The starting design is a 67-residue minibinder that lays a strand and a helix against a helical face of its target, a metalloendopeptidase from spiders of the family Araneidae.

Target sequence: MVQKWCLGVRGRIVVALAALELARNTCVRLVQRTNETDYVSLFRGDGCYSMVGRMGGEQKLSLASGGCDQVGIVIHEFMHALGFWHEQSRVDRDDYVTIRWGNIQRGTENNFQKYNTYIQQTLEEEYDYASLLHYSRRAFSRNSLPTVEPKNFVGNFIIGQRLALSPTDIRKINKLYNCTQYL

Starting binder sequence: FGHNAMELVYLELGNTTIIVEEHKKTRKARVILIRGKSRKEFYFENLDEAHKKLLELLREMGIHINV

Computed backbone of the complex, before any changes:
């Protein structure tokens, strides 16, 4: 359930297109809230962010003006609300990327911590450089040098993409939500 | 679609309203275009085709969204 009263015209269009992308590929439906007790409330905060997973009651999803009005970015934030963490936070991420700790803005290093309950996040899928949930090469860089470097050469051209759900993103959503007709 | 309709998109854009609905049982889709007193309904076999129609309508209104 989605509440989006403060987004303006472009914001509402982008959210609608994100909802359609999920509906085309998964059994997840983002519908207008009426009286649901658990819902996502969209607002213009400082940046693009969402809590991970269903929190119960109102949970907010921020889409800052000007910077977050892209369909892939909105899908990224909704994937967090659906229960997905960043791809490079997987326990096995060190087999696939190198974190350049010296290039990370001081005080933001925790954004590169691994999570401990990855089994439900991996859903038996391989590491996906193309995930909408993968950081870009220079995420949180203090010096414009890479903070995340793929160990696969092709990954340098893919990580941080915000254009579309990857095939693996789609399978993970469909596995988690038991969307059997979409698998 | 009636009570089987799932409303996925409701966009009020000036004098134009665009609604995209999916049939809960068949997964067929429709796009409803309302301009003043005019109401047009376009029916499609799936959401992929309805999505293309929505993008076409937005483009005709001068709205361009990167996807």
């Amino acid at each position: 359930m989605v509440q989006k009263w403060c987004l303006g015209v472009r914001g509402r269009i982008v959210v609608a297109l994100a909802a359609l992308e999920l509906a085309r590929n998964t059994c997840v439906r983002l519908v207008q809230r009426t009286n649901e007790t658990d819902y996502v409330s969209l607002f213009r905060g400082d940046g693009c962010y969402s809590m991970v997973g269903r929190m119960g009651g109102e949970q907010k999803l921020s889409l800052a003006s000007g910077g977050c009005d892209q369909v892939g970015i909105v899908i990224h934030e909704f994937m967090h609300a659906l229960g997905f963490w960043h791809e490079q936070s997987r326990v096995d991420r060190d087999d696939y990327v190198t974190i350049r700790w010296g290039n990370i803005q001081r005080g933001t290093e925790n954004n590169f911590q691994k999570y401990n309950t990855y089994i439900q996040q991996t859903l038996e899928e391989e590491y996906d450089y193309a995930s909408l949930l993968h950081y870009s090469r220079r995420a949180f860089s203090r010096n414009s040098l890479p903070t995340v470097e793929p160990k696969n050469f092709v990954g340098n051209f893919i990580i941080g993409q915000r254009l579309a759900l990857s095939p693996t993103d789609i399978r993970k959503i469909n596995k988690l939500y038991n969307c059997t007709q979409y698998l | 679609f009636g009570h089987n309709a799932m409303e996925l998109v409701y966009l009020e854009l000036g004098n134009t309203t665009i609604i995209v609905e999916e049939h809960k049982k068949t997964r067929k889709a429709r796009v409803i275009l309302i301009r003043g007193k005019s109401r047009k309904e376009f029916y499609f076999e799936n959401l992929d085709e309805a999505h293309k129609k929505l993008l076409e309508l937005l483009r005709e209104m001068g709205i361009h969204i990167n996807v």

No experiments stand behind this account: structures and binding outcomes alike are computational predictions.

The binder's first strand sets L8, V9, L11 and L13 along a largely hydrophobic stretch that includes the target's I13, A16 and L20. Its helix and the following loop add L54, L55, L58, I63 and I65 around the target's I13 and L17. Toward one end, the binder's E22 and D48 form salt bridges with the target's R29 and R24, respectively. All mutations below are in the binder.

## Round 1

A quick check on M6→Y, L11→I and L54→Y: gain, loss or wash? A predicted loss. The binder's Y6 adds a contact with target R29, I11 keeps the leucine's partners, and Y54 reaches target L20 as well as L17. However, the binder's L55 loses target L17. The bulky tyrosine next door may disturb the helix's fit, though no single mutation can be blamed.

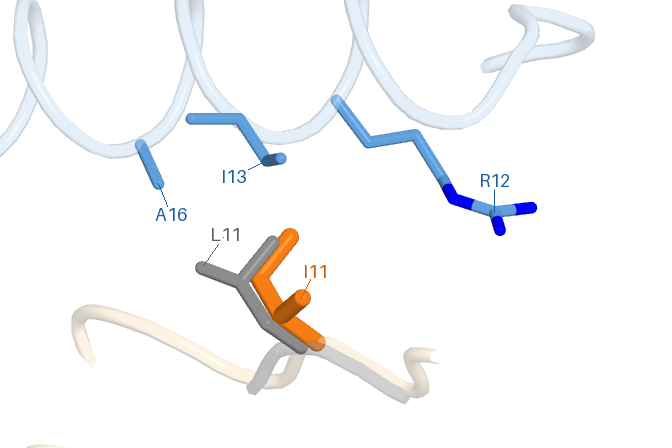
L11→I beside target R12, I13 and A16, with the old side chain gray, the new one orange and target residues blue. Only one of the repeated predictions is pictured each time, with dashes for its possible hydrogen bonds; only those that persist from model to model count as bonds in the text.

## Round 2

Does the variant with D48→G, L54→E and L55→V hold the target more tightly? Seemingly not: its predicted grip loosens sharply, and it finds no reliable placement. The binder's helix gives up its salt bridge to target R24, while the leucines covering target L17 become a charged residue and a shorter one. Any of these could hurt.

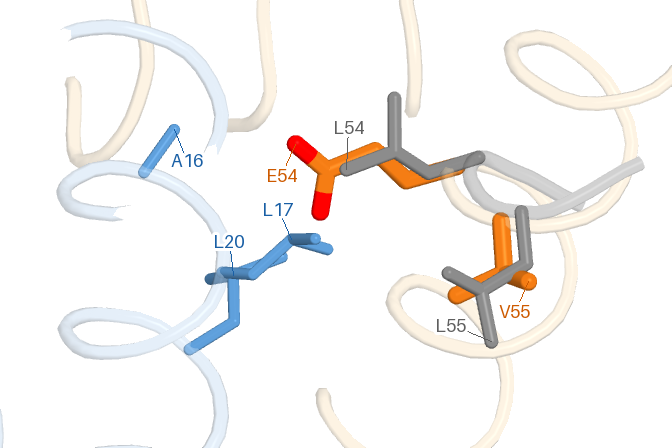
L54→E and L55→V with target A16, L17 and L20.

## Round 3

Would you keep L11→A with L47→M, or drop the pair? Drop it; predicted binding suffers badly. With no dependable model of the complex, the old contacts are the only clue. The binder's L11 covered target R12, I13 and A16, a span probably too wide for alanine, while its L47 rested against target A23 and R24.

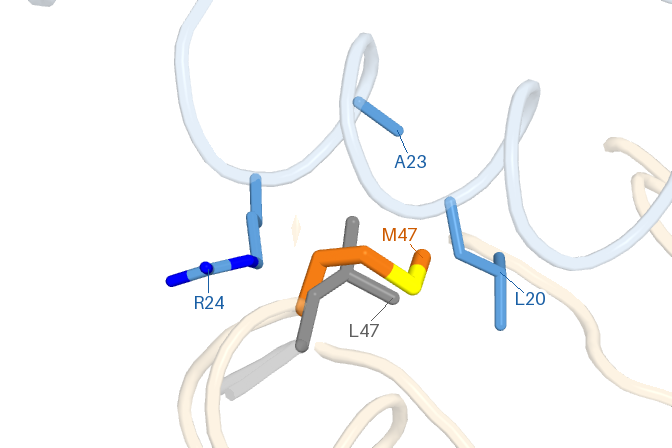
L47→M near target L20, A23 and R24.

## Round 4

How do E22→R, L58→E and I63→F affect the thermodynamic favourability of binding? The computed favourability plunges, and the binder's position becomes uncertain. The mutations reverse the charge facing target R29, put an acid beside hydrophobic target I13 and enlarge a loop residue touching that same isoleucine. Their effects cannot be separated here.

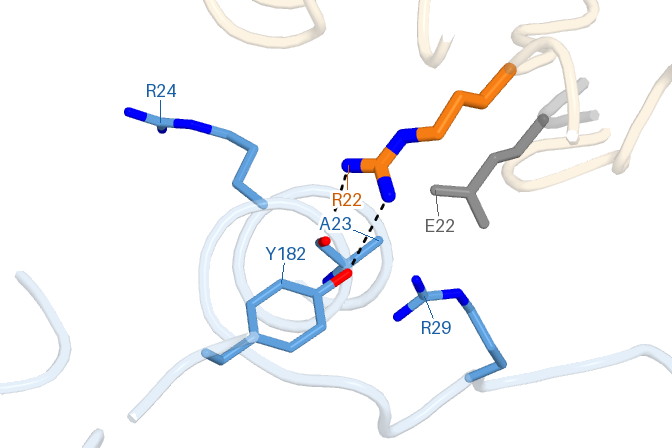
E22→R among target A23, R24, R29 and Y182.

## Round 5

Is H51→R a gain, a loss or a wash? A predicted gain. Histidine on the binder's helix lay against target R24 and hydrogen-bonded to it. Arginine gives up that bond but stays alongside R24 and forms a salt bridge with target E21. The new pairing appears to outweigh having two positive charges close together, and this variant becomes the running best.

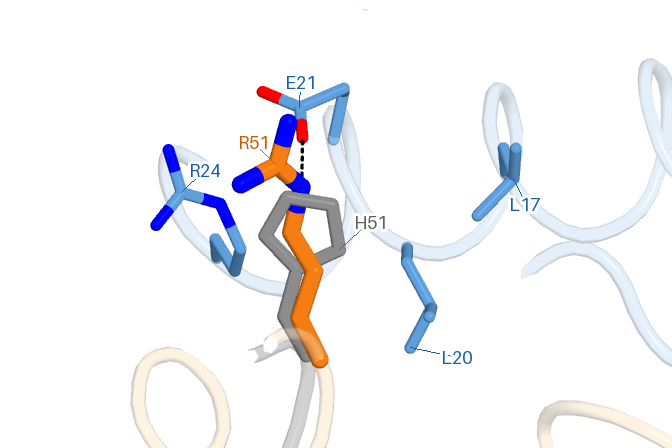
H51→R with target L17, L20, E21 and R24.

## Round 6

Do E7→R and D48→S tighten the binder's hold? Seemingly yes, according to the prediction. Binder position 7 only grazes target V31 before and after, while S48 replaces the salt bridge to target R24 with a hydrogen bond. The binder's R27 also gains a hydrogen bond to target Y182. These contacts do not clearly explain the improvement, but both mutations join the running best.

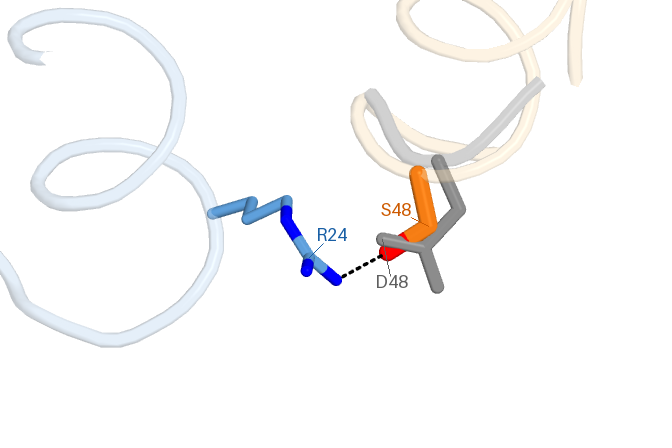
D48→S beside target R24.

## Round 7

Keep or drop L8→P, R27→M and L47→T? Drop them; predicted binding is far weaker, with no trustworthy arrangement of the two chains. The binder's L8 lay against target L20 and R29, and proline, lacking a backbone NH, often disrupts strands. M27 also cannot make arginine's hydrogen bond to target Y182, and T47 offers target A23 and R24 less hydrophobic surface.

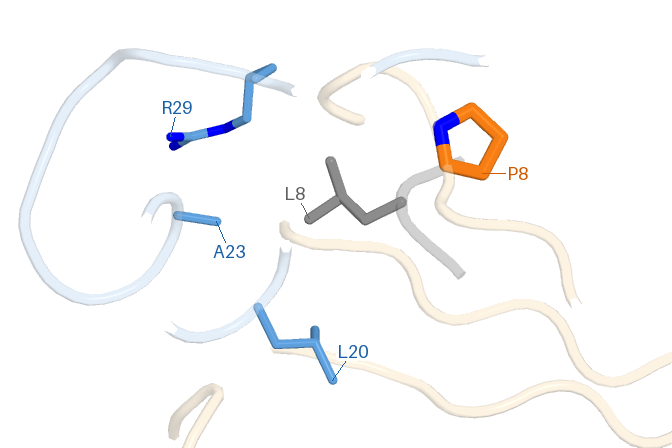
L8→P near target L20, A23 and R29.

## Round 8

What do L8→M and L11→V do to the favourability of binding? It falls steeply in the model. The binder's M8 keeps target R29 but loses L20, and V11 retains only target I13. The backbone hydrogen bond from binder E12 to target R12 disappears too. Both replacements are hydrophobic, which suggests that this strand needs the right side-chain shapes as well.

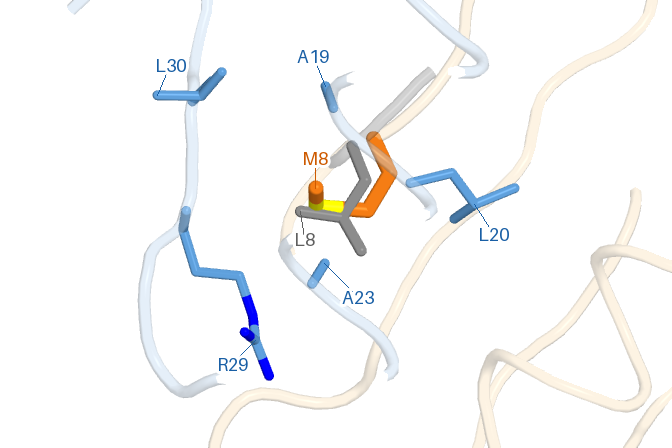
L8→M with target A19, L20, A23, R29 and L30.

## Round 9

And E22→R by itself: gain, loss or wash? A large predicted loss. On the binder's second strand, the salt bridge to target R29 becomes a meeting of like charges, and binder L8 loses its contact with R29. The new arginine hydrogen-bonds to target Y182 and the backbone of target A23, but that apparently cannot compensate.

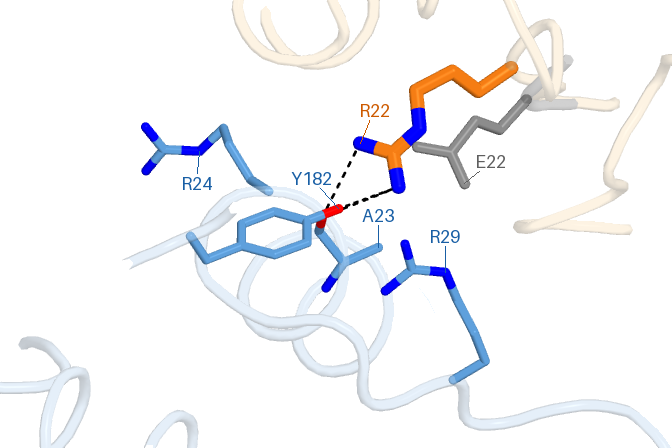
E22→R with target A23, R24, R29 and Y182.

## Round 10

Does the L8→K, V9→K variant grip more firmly? Seemingly not: the predicted hold is much weaker, and the model cannot settle on a binding position. These binder residues covered target L20 and A16. Lysines here would probably have to bury their charges against a hydrophobic surface, with the positive target R29 close by.

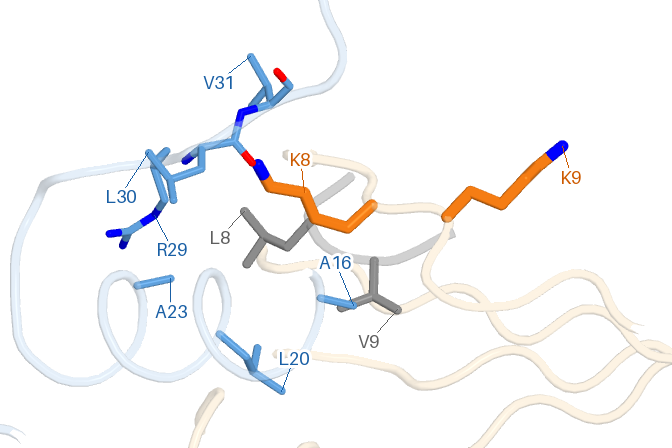
L8→K and V9→K, laid onto the earlier design's pose, near target A16, L20 and R29.

## Round 11

Are L11→E and R51→A worth keeping? No; predicted binding suffers heavily. The binder's E11 makes salt bridges with target K4 and R12 but leaves I13 and A16, and binder E12 loses its backbone hydrogen bond. A51 gives up the bridge to target E21 and merely brushes target L20. The new ion pairs seem a poor trade for all this.

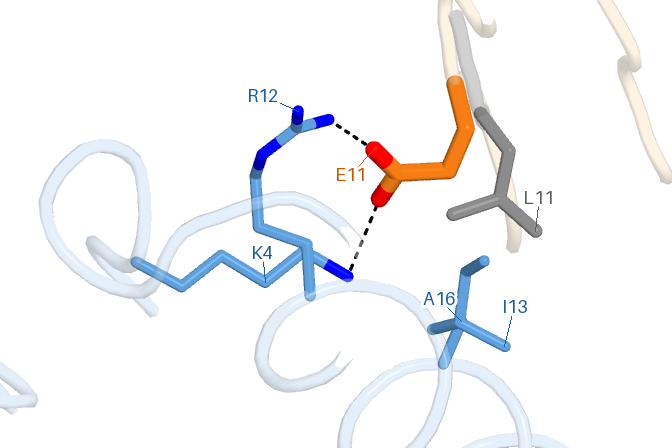
L11→E with target K4, R12, I13 and A16.

## Round 12

Which way do M6→L, R27→Y and N66→P move the favourability of binding? The computed favourability goes up. The binder's L6 touches target R29 as well as V31, while P66 stays marginal, skimming target R10 and V71. On the third strand, Y27 removes a positive charge near target R29 and swaps the hydrogen bond to target Y182 for one to Q181, which it also leans against. Relieving that repulsion may help, but credit belongs to the set, and all three mutations enter the running best.

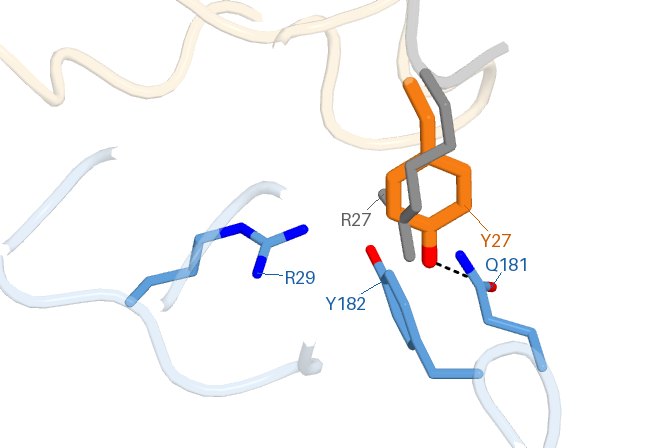
R27→Y with target R29, Q181 and Y182.

## Round 13

Gain, loss or wash for L8→K with S48→L? A heavy predicted loss, leaving no credible bound arrangement. Lysine again brings charge to the binder site facing target L20 and R29, and L48 cannot supply serine's hydrogen bond to target R24. Either could be responsible.

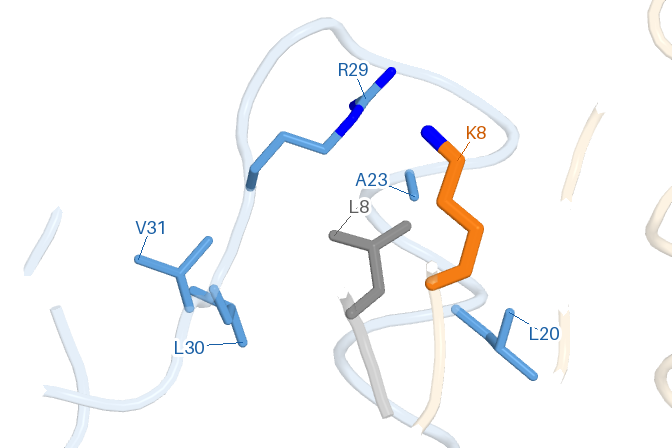
L8→K near target L20, A23, R29, L30 and V31.

## Round 14

Does R51→D hold the target more tightly? Seemingly not; the predicted grip slackens drastically, and the binder has no well-defined seat. Its arginine lay along target L20, E21 and R24 and paired with E21. Aspartate might look like a partner for R24, but it is probably too short to cover this patch and may repel E21.

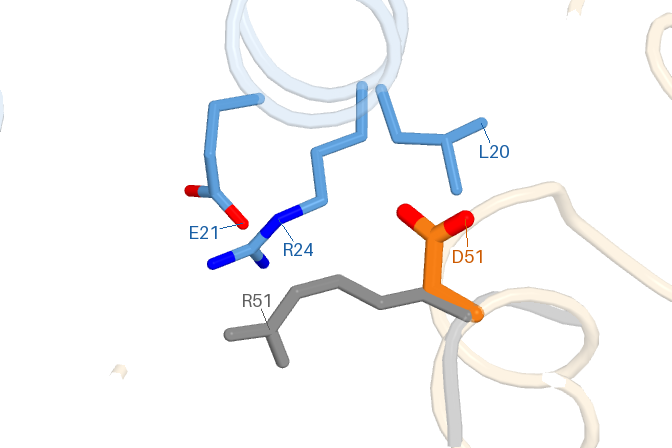
R51→D, laid onto the earlier design's pose, with target L20, E21 and R24.

## Round 15

Would you keep R7→I and S48→E? Drop them; modelled binding suffers greatly. The binder's I7 is as peripheral to target V31 as arginine was. E48 restores a salt bridge to target R24 and rests against it, while binder R51 loses its own close fit with R24. The longer glutamate may compete with R51, though the mutation at position 7 could matter too.

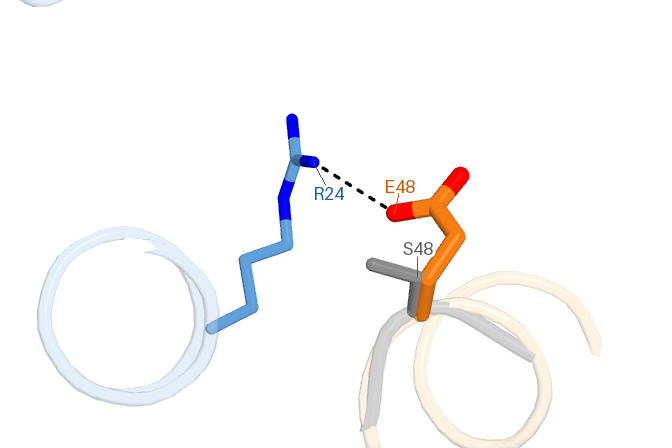
S48→E beside target R24.

## Round 16

How does E22→K affect the favourability of binding? The prediction shows a steep drop. The binder's lysine touches target R29 but sets a positive charge where the salt bridge was, and binder Y27 loses its hold on target Q181. As with arginine at position 22, charge reversal is the likely cause.

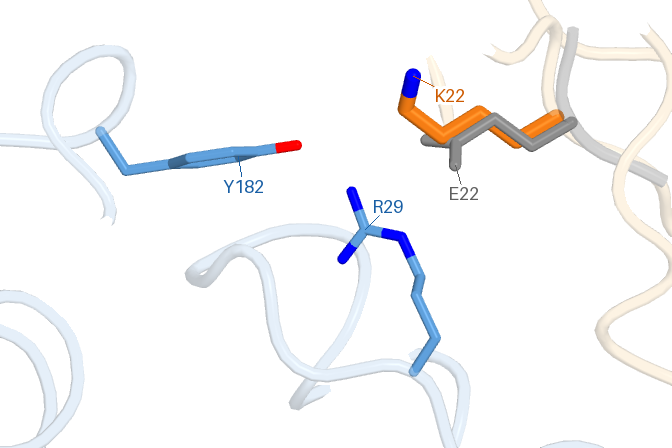
E22→K with target R29 and Y182.

## Round 17

Do H23→D, Y27→K and R51→F add up to a gain, a loss or a wash? A large predicted loss. Binder position 23 has no lasting target contact in either form. K27 abandons target Q181 and returns a positive charge to the vicinity of target R29. F51 lies against target L17, L20 and R24 but cannot pair with E21, so the added hydrophobic contact seems insufficient to offset these losses.

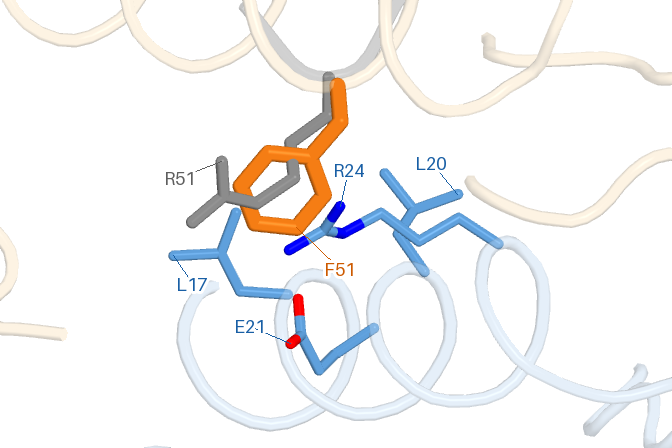
R51→F with target L17, L20, E21 and R24.

## The resulting design

The best design overall comes from round 12 and carries M6→L, E7→R, R27→Y, D48→S, H51→R and N66→P. It is predicted to bind far better than the start, with a confidently modelled interface.

Final binder sequence: FGHNALRLVYLELGNTTIIVEEHKKTYKARVILIRGKSRKEFYFENLSEARKKLLELLREMGIHIPV

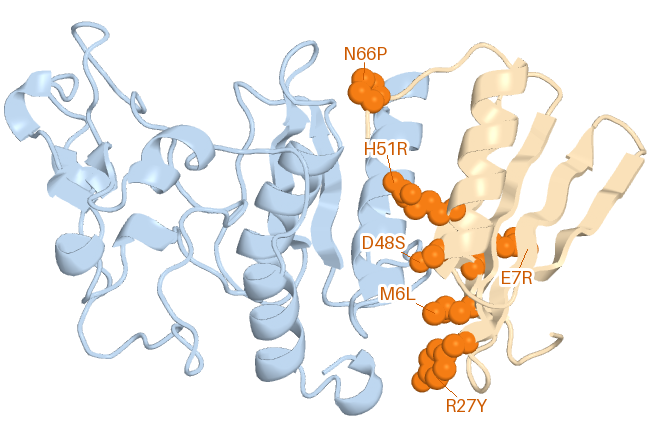
The whole final complex, with the target pale blue, the binder pale orange and side chains that differ from the start as orange spheres.

## What this target wants

The predictions favor a hydrophobic cover over the target's I13, A16, L17 and L20. The binder supplies it with L8, V9, L11 and L13 on the strand, L55 and L58 on the helix, and I63 and I65 in the loop, while L47 covers target A23 and R24. Every variant that replaced L8 or L11 fared worse, although always alongside other mutations. Charges, proline and smaller side chains look best avoided at those two sites.

The clearest preferences, each supported by single mutations, concern charge. The predictions favor glutamate at binder position 22, facing target R29, and reject arginine or lysine there. At binder position 51 they favor arginine, long enough to lie along the target helix and pair with its E21, over histidine or aspartate.

More tentatively, they favor a small polar serine at binder position 48 beside target R24, and an uncharged tyrosine at 27 against target Q181. A new salt bridge is not enough by itself: the one that accompanies a predicted gain leaves the surrounding hydrophobic fit intact.